Engineer: The target is an SRPBCC domain-containing protein from Corynebacterium.

Target sequence: MGDISFTYVSFIFGVGPERVFEALTTPSDIEVYMLGTGPSSSWGTGDTVLWKSDAAGEFEDLGQKVTGVVPGEYVEYTWHPIQPMHRPLFSSDEDFEAALSERTTVRWSMEPFEDDGMAGTVLRLRHSGFDSPDSVMLQGVGDGWAFFVSSLKSYLERQA

Starting minibinder sequence: MRERLEEEKEIPFPKEFLELFEEKGIEEAIEELAYYFLKRGYDSAYIQLKNGIPTIKVVKRRR

Predicted structure:
Amino acid sequence: MGDISFTYVSFIFGVGPERVFEALTTPSDIEVYMLGTGPSSSWGTGDTVLWKSDAAGEFEDLGQKVTGVVPGEYVEYTWHPIQPMHRPLFSSDEDFEAALSERTTVRWSMEPFEDDGMAGTVLRLRHSGFDSPDSVMLQGVGDGWAFFVSSLKSYLERQA
Amino acid sequence: MRERLEEEKEIPFPKEFLELFEEKGIEEAIEELAYYFLKRGYDSAYIQLKNGIPTIKVVKRRR
Repeated sequence: MGDISFTYVSFIFGVGPERVFEALTTPSDIEVYMLGTGPSSSWGTGDTVLWKSDAAGEFEDLGQKVTGVVPGEYVEYTWHPIQPMHRPLFSSDEDFEAALSERTTVRWSMEPFEDDGMAGTVLRLRHSGFDSPDSVMLQGVGDGWAFFVSSLKSYLERQA
Repeated sequence: MRERLEEEKEIPFPKEFLELFEEKGIEEAIEELAYYFLKRGYDSAYIQLKNGIPTIKVVKRRR
């Protein structure tokens, strides 16, 4: 049952998929559009993905791994599970403890597009594997992803 | 670098999208809608639950 997901599609004008892939995997780019948070990895299949949850904090090993990567085409990694800091999002200890077992995956895919005089990269984000449509993390990731993809698009387009 | 309020428009989950979703799956269906809205001045699309109902959100780049 891996079909419960969050999906975001964005057209990034004047930027090729190789640059989009670079921005998704390079710490100096990520730091800017994710405001000092986000992943760090060697980006080979099976490699650890470290996550920085706070700009003032440190990269942590929260159990995330790269599950697939083809430069310029896609990168996929597991998401970190619910953390103790997320307890306030739940109405009970029982609900929080049940959520600790949820395991999700993030996949970014990209390809060139050209349509009616517009050109660049179509970028797709899929965050999948949620236990139900009512998953607390599913409800919460939408706003965060919408913000960061918009930030990434603006960042890349300013440079183009 | 435009500032900051991105203009988003909520679009109720249209019957045509549900039919497309059932036929082709969510990834292909949402991408077809994304291209449809691209031609109409929107450069991003995503699905968000609102009051338990999935809605399509489209984002227009602010000038």

Analyst: All structures and binding changes here are computed from modelled interfaces rather than measured.

Engineer: Does Ile47Thr, in the binder's second strand, weaken or strengthen the predicted association with the target?

Analyst: It strengthens it. Ile47 pairs backbone to backbone with the target's Thr7. Threonine keeps that pairing and adds a hydrogen bond to Thr7's backbone. It has a branched, strand-friendly shape like isoleucine's, and its hydroxyl probably helps fasten the two strands together. Thr47 is carried forward.

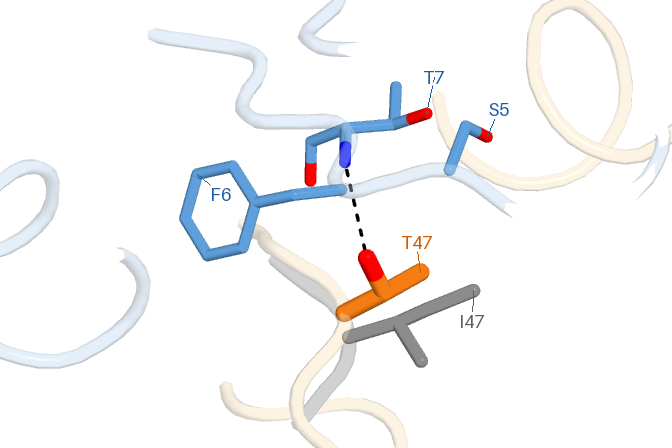
Ile47Thr beside target Ser5, Phe6 and Thr7, with the old side chain gray, the new one orange and the target's residues blue. Here and below, any dashes link polar atoms that lie close in one sampled model; the discussion ignores those that don't recur across predictions.

Engineer: Is Leu38Val, in the binder's second helix, something I'd regret ordering?

Analyst: Probably; predicted binding gets much worse. Leu38 nestles against the target's Phe11, Phe13 and Met118, whereas the shorter valine reaches only the phenylalanines. The binder shifts and, despite some new contacts, loses the salt bridge from its Lys39 to target Asp115 and the backbone bond from its Asp43 to target Phe11. Leucine's reach seems to matter in this hydrophobic patch, so it stays.

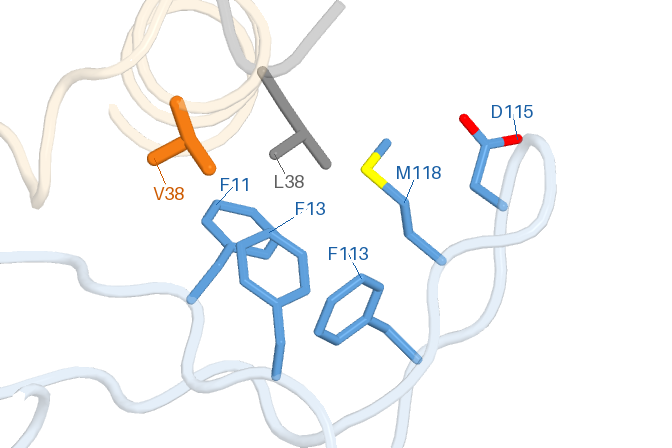
Leu38Val with target Phe11, Phe13, Phe113, Asp115 and Met118.

Engineer: Give me a verdict on the predicted effect of Ile30Asp/Ala45Glu/Arg63Leu.

Analyst: Decline, and a large one. On the binder's second helix, Asp30 hydrogen-bonds to target Thr7 and touches Val9, but puts a charge where a hydrophobic side chain lay. In the second strand, Glu45 gives up alanine's backbone pairing with target Val9 and engages Tyr8 instead. Binder Thr47 also loses its added hydrogen bond. Position 63 has no lasting target contact either way. Disturbed strand pairing and the cost of burying charge are plausible causes, but this step can't separate the mutations. All are dropped.

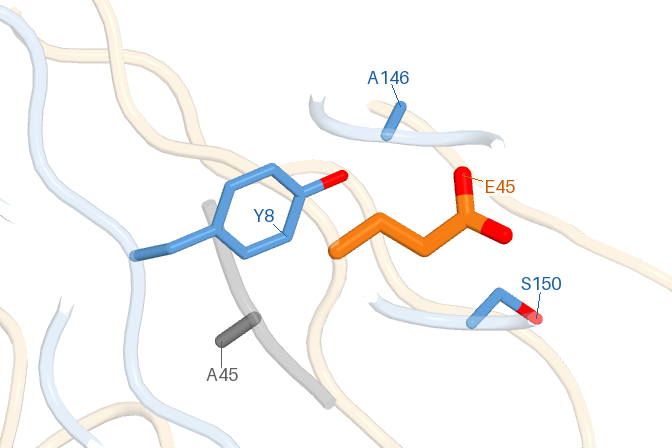
Ala45Glu near target Tyr8, Ala146 and Ser150, with the old binder overlaid on the new pose.

Engineer: Imagine a binder that differs from the best design so far only by Ile30Val. How would its affinity compare?

Analyst: It is predicted to be about the same. Valine rests against target Thr7 just as isoleucine does, so the extra carbon apparently contributes little. Ile30 stays for now.

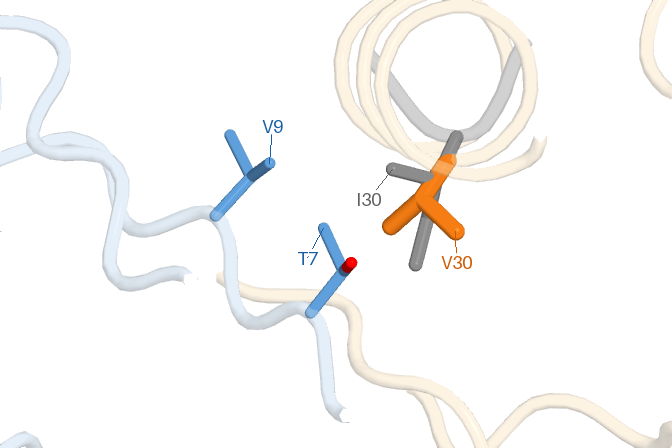
Ile30Val beside target Thr7 and Val9.

Engineer: True or false: Arg63Lys, at the binder's C-terminus, changes predicted binding very little.

Analyst: True. Neither residue holds a steady contact with the target, and the positive charge is preserved. Binder Leu49 loses touch with target Leu138, at no evident cost. The mutation isn't kept.

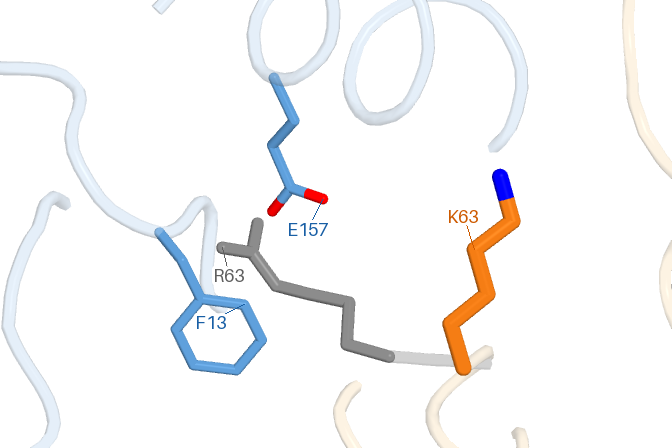
Arg63Lys shown with target Phe13 and Glu157.

Engineer: Is Asp43Glu, in the binder's second strand, predicted to weaken or strengthen the association?

Analyst: Neither. Both acids pair with the backbone of target Phe11, lie against Phe13 and form a salt bridge with Lys153. The longer glutamate also approaches the target's negatively charged Glu157, while binder Arg61 gains a salt bridge to that residue and leaves Phe13. These changes may roughly cancel, and Asp43 remains.

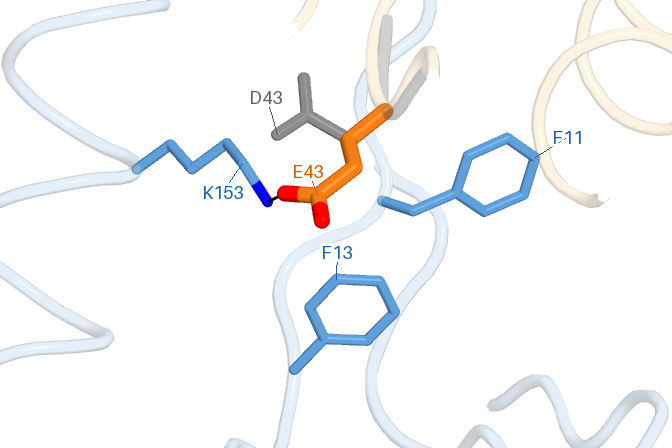
Asp43Glu with target Phe11, Phe13 and Lys153.

Engineer: Would I regret ordering Ala45Leu, in the same strand?

Analyst: Not really; modelled binding is essentially unchanged. Leucine keeps alanine's backbone hydrogen bond to target Val9, and its larger side chain finds no new partner on the target. This position seems to contribute through its backbone, which the earlier Glu45 variant failed to keep paired with Val9. Alanine stays.

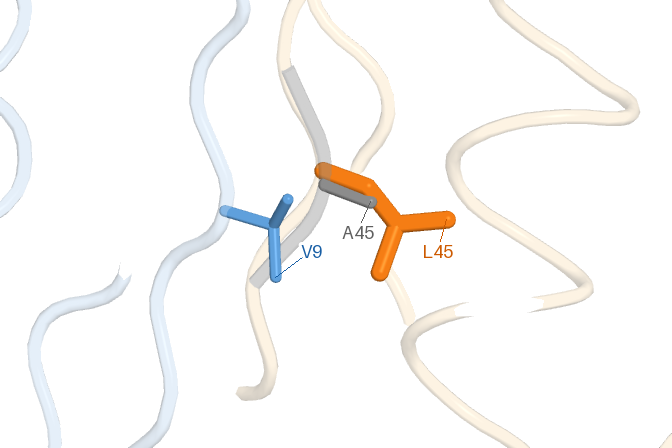
Ala45Leu opposite target Val9.

Engineer: What is the expected binding consequence of its neighbor, Ser44Thr?

Analyst: None. Ser44 sits against the target's Tyr8 and Ser10 and hydrogen-bonds to Ser10. Threonine retains the hydroxyl and does the same. There appears to be room for its methyl group but no real benefit, so serine remains.

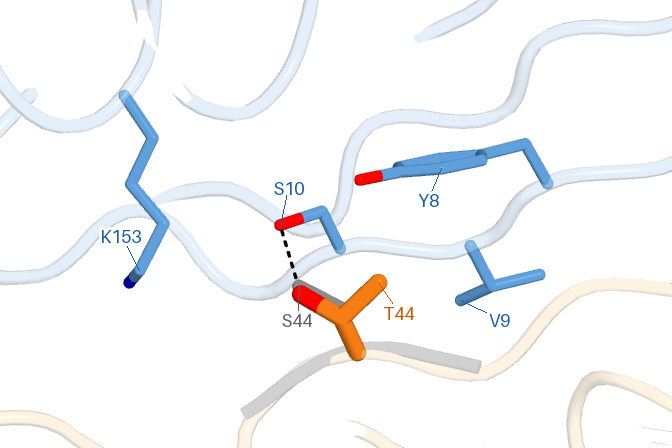
Ser44Thr among target Tyr8, Val9, Ser10 and Lys153.

Engineer: Suppose the only change is Tyr46His, further along that strand. How would affinity compare with the best design so far?

Analyst: It comes out comparable in the prediction. Tyr46 lies against target Phe6, Tyr8 and Ala146. Histidine's smaller ring keeps the aromatic partners but loses Ala146, and binder Gln48 loses its hydrogen bond to target Asp143. Contact with the aromatic residues may be what counts most here. Tyr46 is retained.

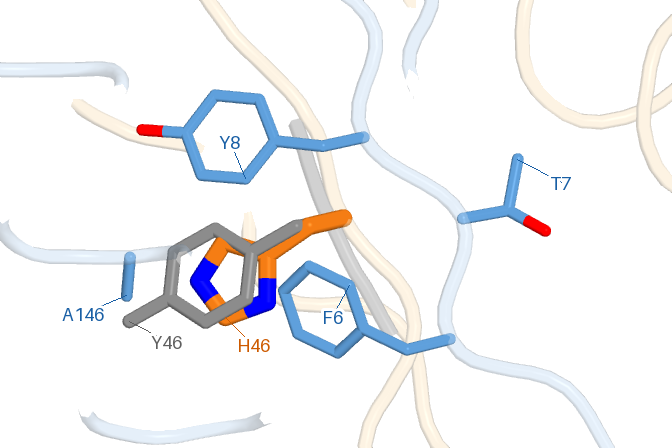
Tyr46His with target Phe6, Thr7, Tyr8 and Ala146.

Engineer: True or false: Ser44Phe makes little difference to predicted binding.

Analyst: False; it deteriorates sharply. The binder no longer has a reliably predicted placement, so I can't describe new contacts. Phenylalanine lacks the hydroxyl that bonds to target Ser10, and its ring is probably too bulky beside Tyr8. That would fit the small serine and threonine both being accepted. The mutation is discarded.

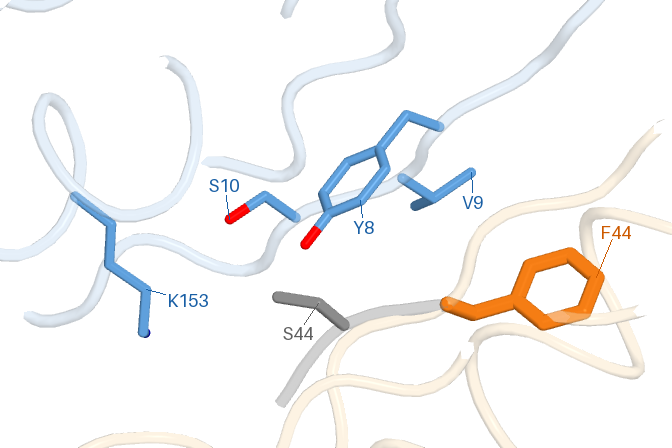
Ser44Phe shown with target Tyr8, Val9, Ser10 and Lys153.

Engineer: Does Arg61Leu, in the binder's third strand, strengthen or weaken the modelled association?

Analyst: It weakens it. Arg61 leans on target Phe13, while leucine instead meets Ser150 and Lys153 on a target helix. Removing a positive charge near a lysine might sound helpful, and the contacts alone don't explain the decline. Arginine stays at this step.

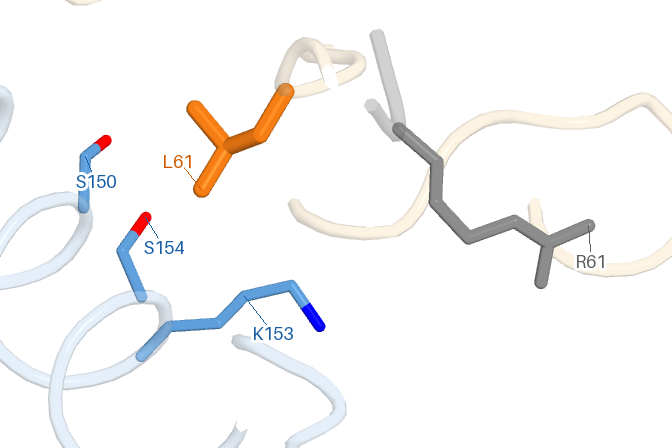
Arg61Leu near target Ser150, Lys153 and Ser154, with the old binder overlaid on the new pose.

Engineer: Is Glu31Thr/Leu38Ala/Tyr46Asp an order I'd regret?

Analyst: Probably, since predicted binding is worse. On the binder's second helix, Thr31 trades glutamate's salt bridge with target Arg124 for a hydrogen bond, escapes the like charge of Glu111, and touches Val9 and Phe11. Ala38 can't reach target Met118. In the strand, Asp46 keeps target Tyr8 but loses Phe6 and Ala146.

The binder shifts, and its Arg4 finds target Phe147 and Ser150. As with Val38, though, binder Lys39 loses its salt bridge and Asp43 its backbone pairing. That resemblance suggests shortening residue 38 contributes, but the blame can't be assigned to one mutation. None is kept.

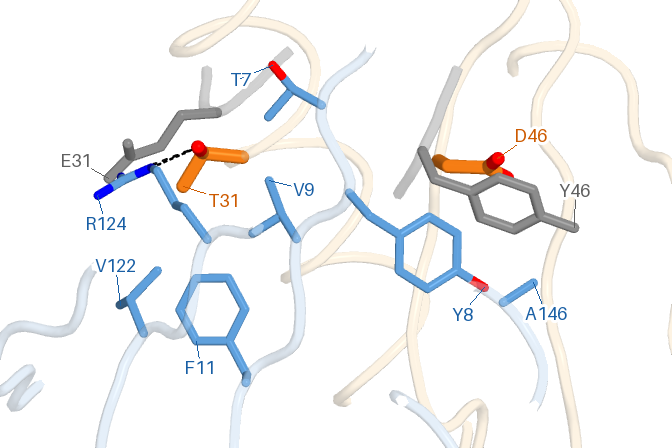
Glu31Thr and Tyr46Asp with target Thr7, Tyr8, Val9, Phe11, Val122, Arg124 and Ala146.

Engineer: How would you sum up the predicted effect of Ile30Leu/Phe37Tyr/Arg61Val?

Analyst: Improvement. Leu30 spreads across target Thr7, Tyr8 and Val9, where isoleucine touched only Thr7. Residue 37, on the same binder helix, has no stable target contact before or after. Val61 leaves target Phe13 for Ser150 and Lys153. Elsewhere, binder Met1 reaches target Phe147, while Thr47's added hydrogen bond and Leu49's contact with target Leu138 lapse.

Leucine's broader hydrophobic coverage is a reasonable explanation, especially as Val61 meets the same partners as the unfavorable Leu61. Still, no mutation here is tested alone, so the credit is shared. All three are carried forward.

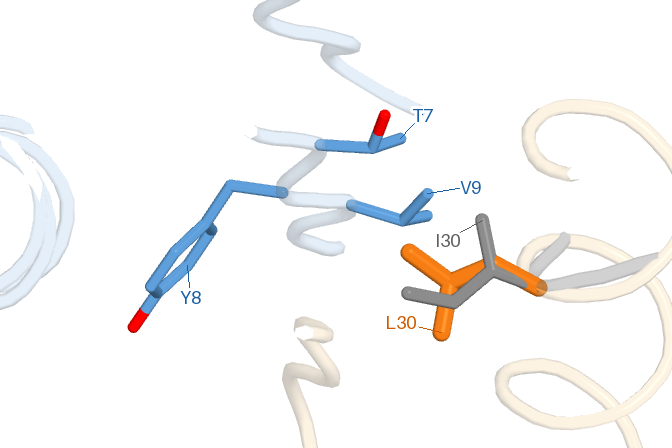
Ile30Leu against target Thr7, Tyr8 and Val9.

Engineer: Picture that design with Ile26Glu added, in the second helix. How would its affinity compare?

Analyst: It is expected to be roughly unchanged. Either side chain only grazes target Ser5 and Thr7. At the rim of the interface, a charge can probably stay exposed to water at little cost. Ile26 remains.

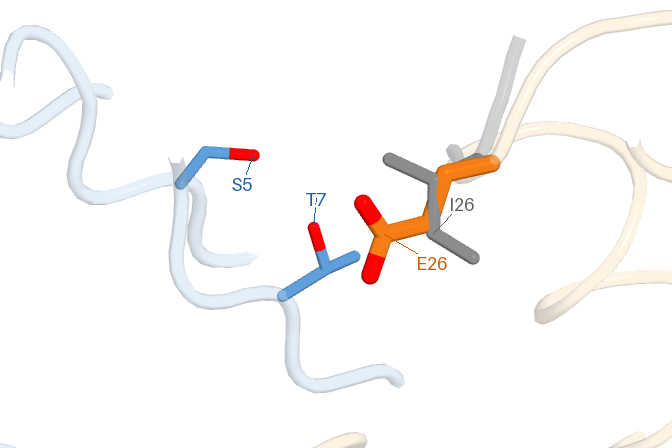
Ile26Glu near target Ser5 and Thr7.

Engineer: True or false: Leu5Phe, in the loop at the binder's N-terminus, barely alters predicted binding.

Analyst: False; it improves. Leu5 has no persistent target contact, but the larger phenylalanine reaches Ala146 on the target helix. Binder Arg4 gains hydrogen bonds to target Ser154 and the backbone of Ser150, and binder Thr47 recovers its added bond to target Thr7. The ring may anchor this loop so that the neighboring arginine lines up with the serines. Phe5 joins the best design so far.

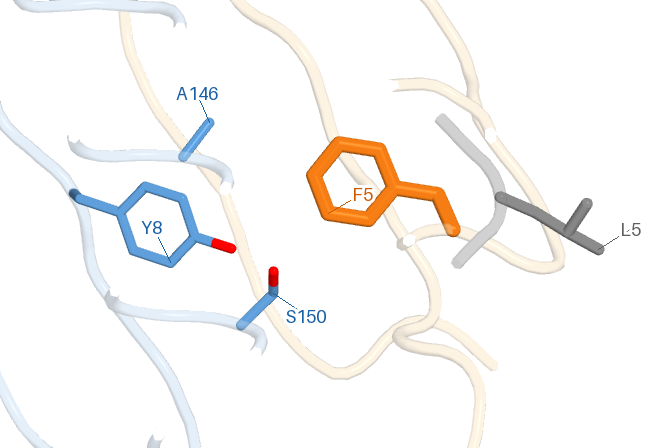
Leu5Phe with target Tyr8, Ala146 and Ser150.

Engineer: Does Val61Met weaken or strengthen the predicted association?

Analyst: It weakens it. Methionine touches target Ser150 and Lys153, as valine does. However, binder Arg4 loses its hydrogen bonds to target Ser150 and Ser154, gaining only a contact with Ser151. The longer side chain may crowd Arg4 out of place. Valine stays.

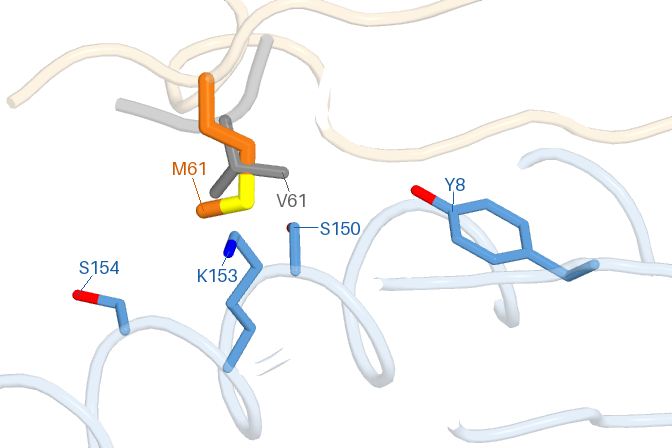
Val61Met with target Tyr8, Ser150, Lys153 and Ser154.

Engineer: Which design is best overall?

Analyst: The one carrying Leu5Phe/Ile30Leu/Phe37Tyr/Ile47Thr/Arg61Val. It is predicted to bind far better than the start, with a confidently modelled interface.

Final sequence: MRERFEEEKEIPFPKEFLELFEEKGIEEALEELAYYYLKRGYDSAYTQLKNGIPTIKVVKVRR

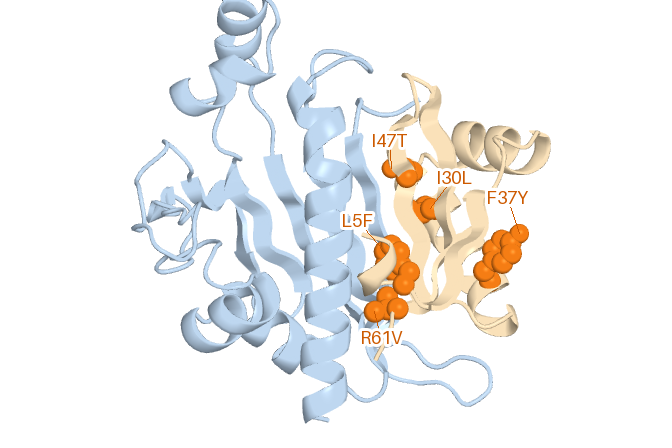
The whole final complex, with the target pale blue, the binder pale orange and the side chains that differ from the start as orange spheres.

Engineer: So what does this target want from a binder?

Analyst: The predictions favor a strand that pairs along the target's Thr7, Val9 and Phe11 through binder positions 47, 45 and 43. On that binder strand, they favor threonine at 47, a small hydroxyl-bearing residue at 44 and an aromatic ring at 46. Either acid at 43 can meet target Lys153.

The binder's second helix supplies hydrophobic cover, with Leu30, Ala34, Tyr35 and especially Leu38 spanning the target's Val9, Phe11, Phe13, Phe113 and Met118. Binder Glu31 and Lys39 flank this patch with salt bridges to target Arg124 and Asp115. Against the target helix, the predictions favor binder Phe5 on Ala146, binder Arg4 bonded to the serines, and valine over methionine at 61.

They disfavor bulk at binder position 44, shortening Leu38, and leucine in place of Arg61. Acids at 30, 45 and 46 are also suspect, though they appear only in combinations. The substitutions at peripheral positions 26 and 63 offer no predicted gain.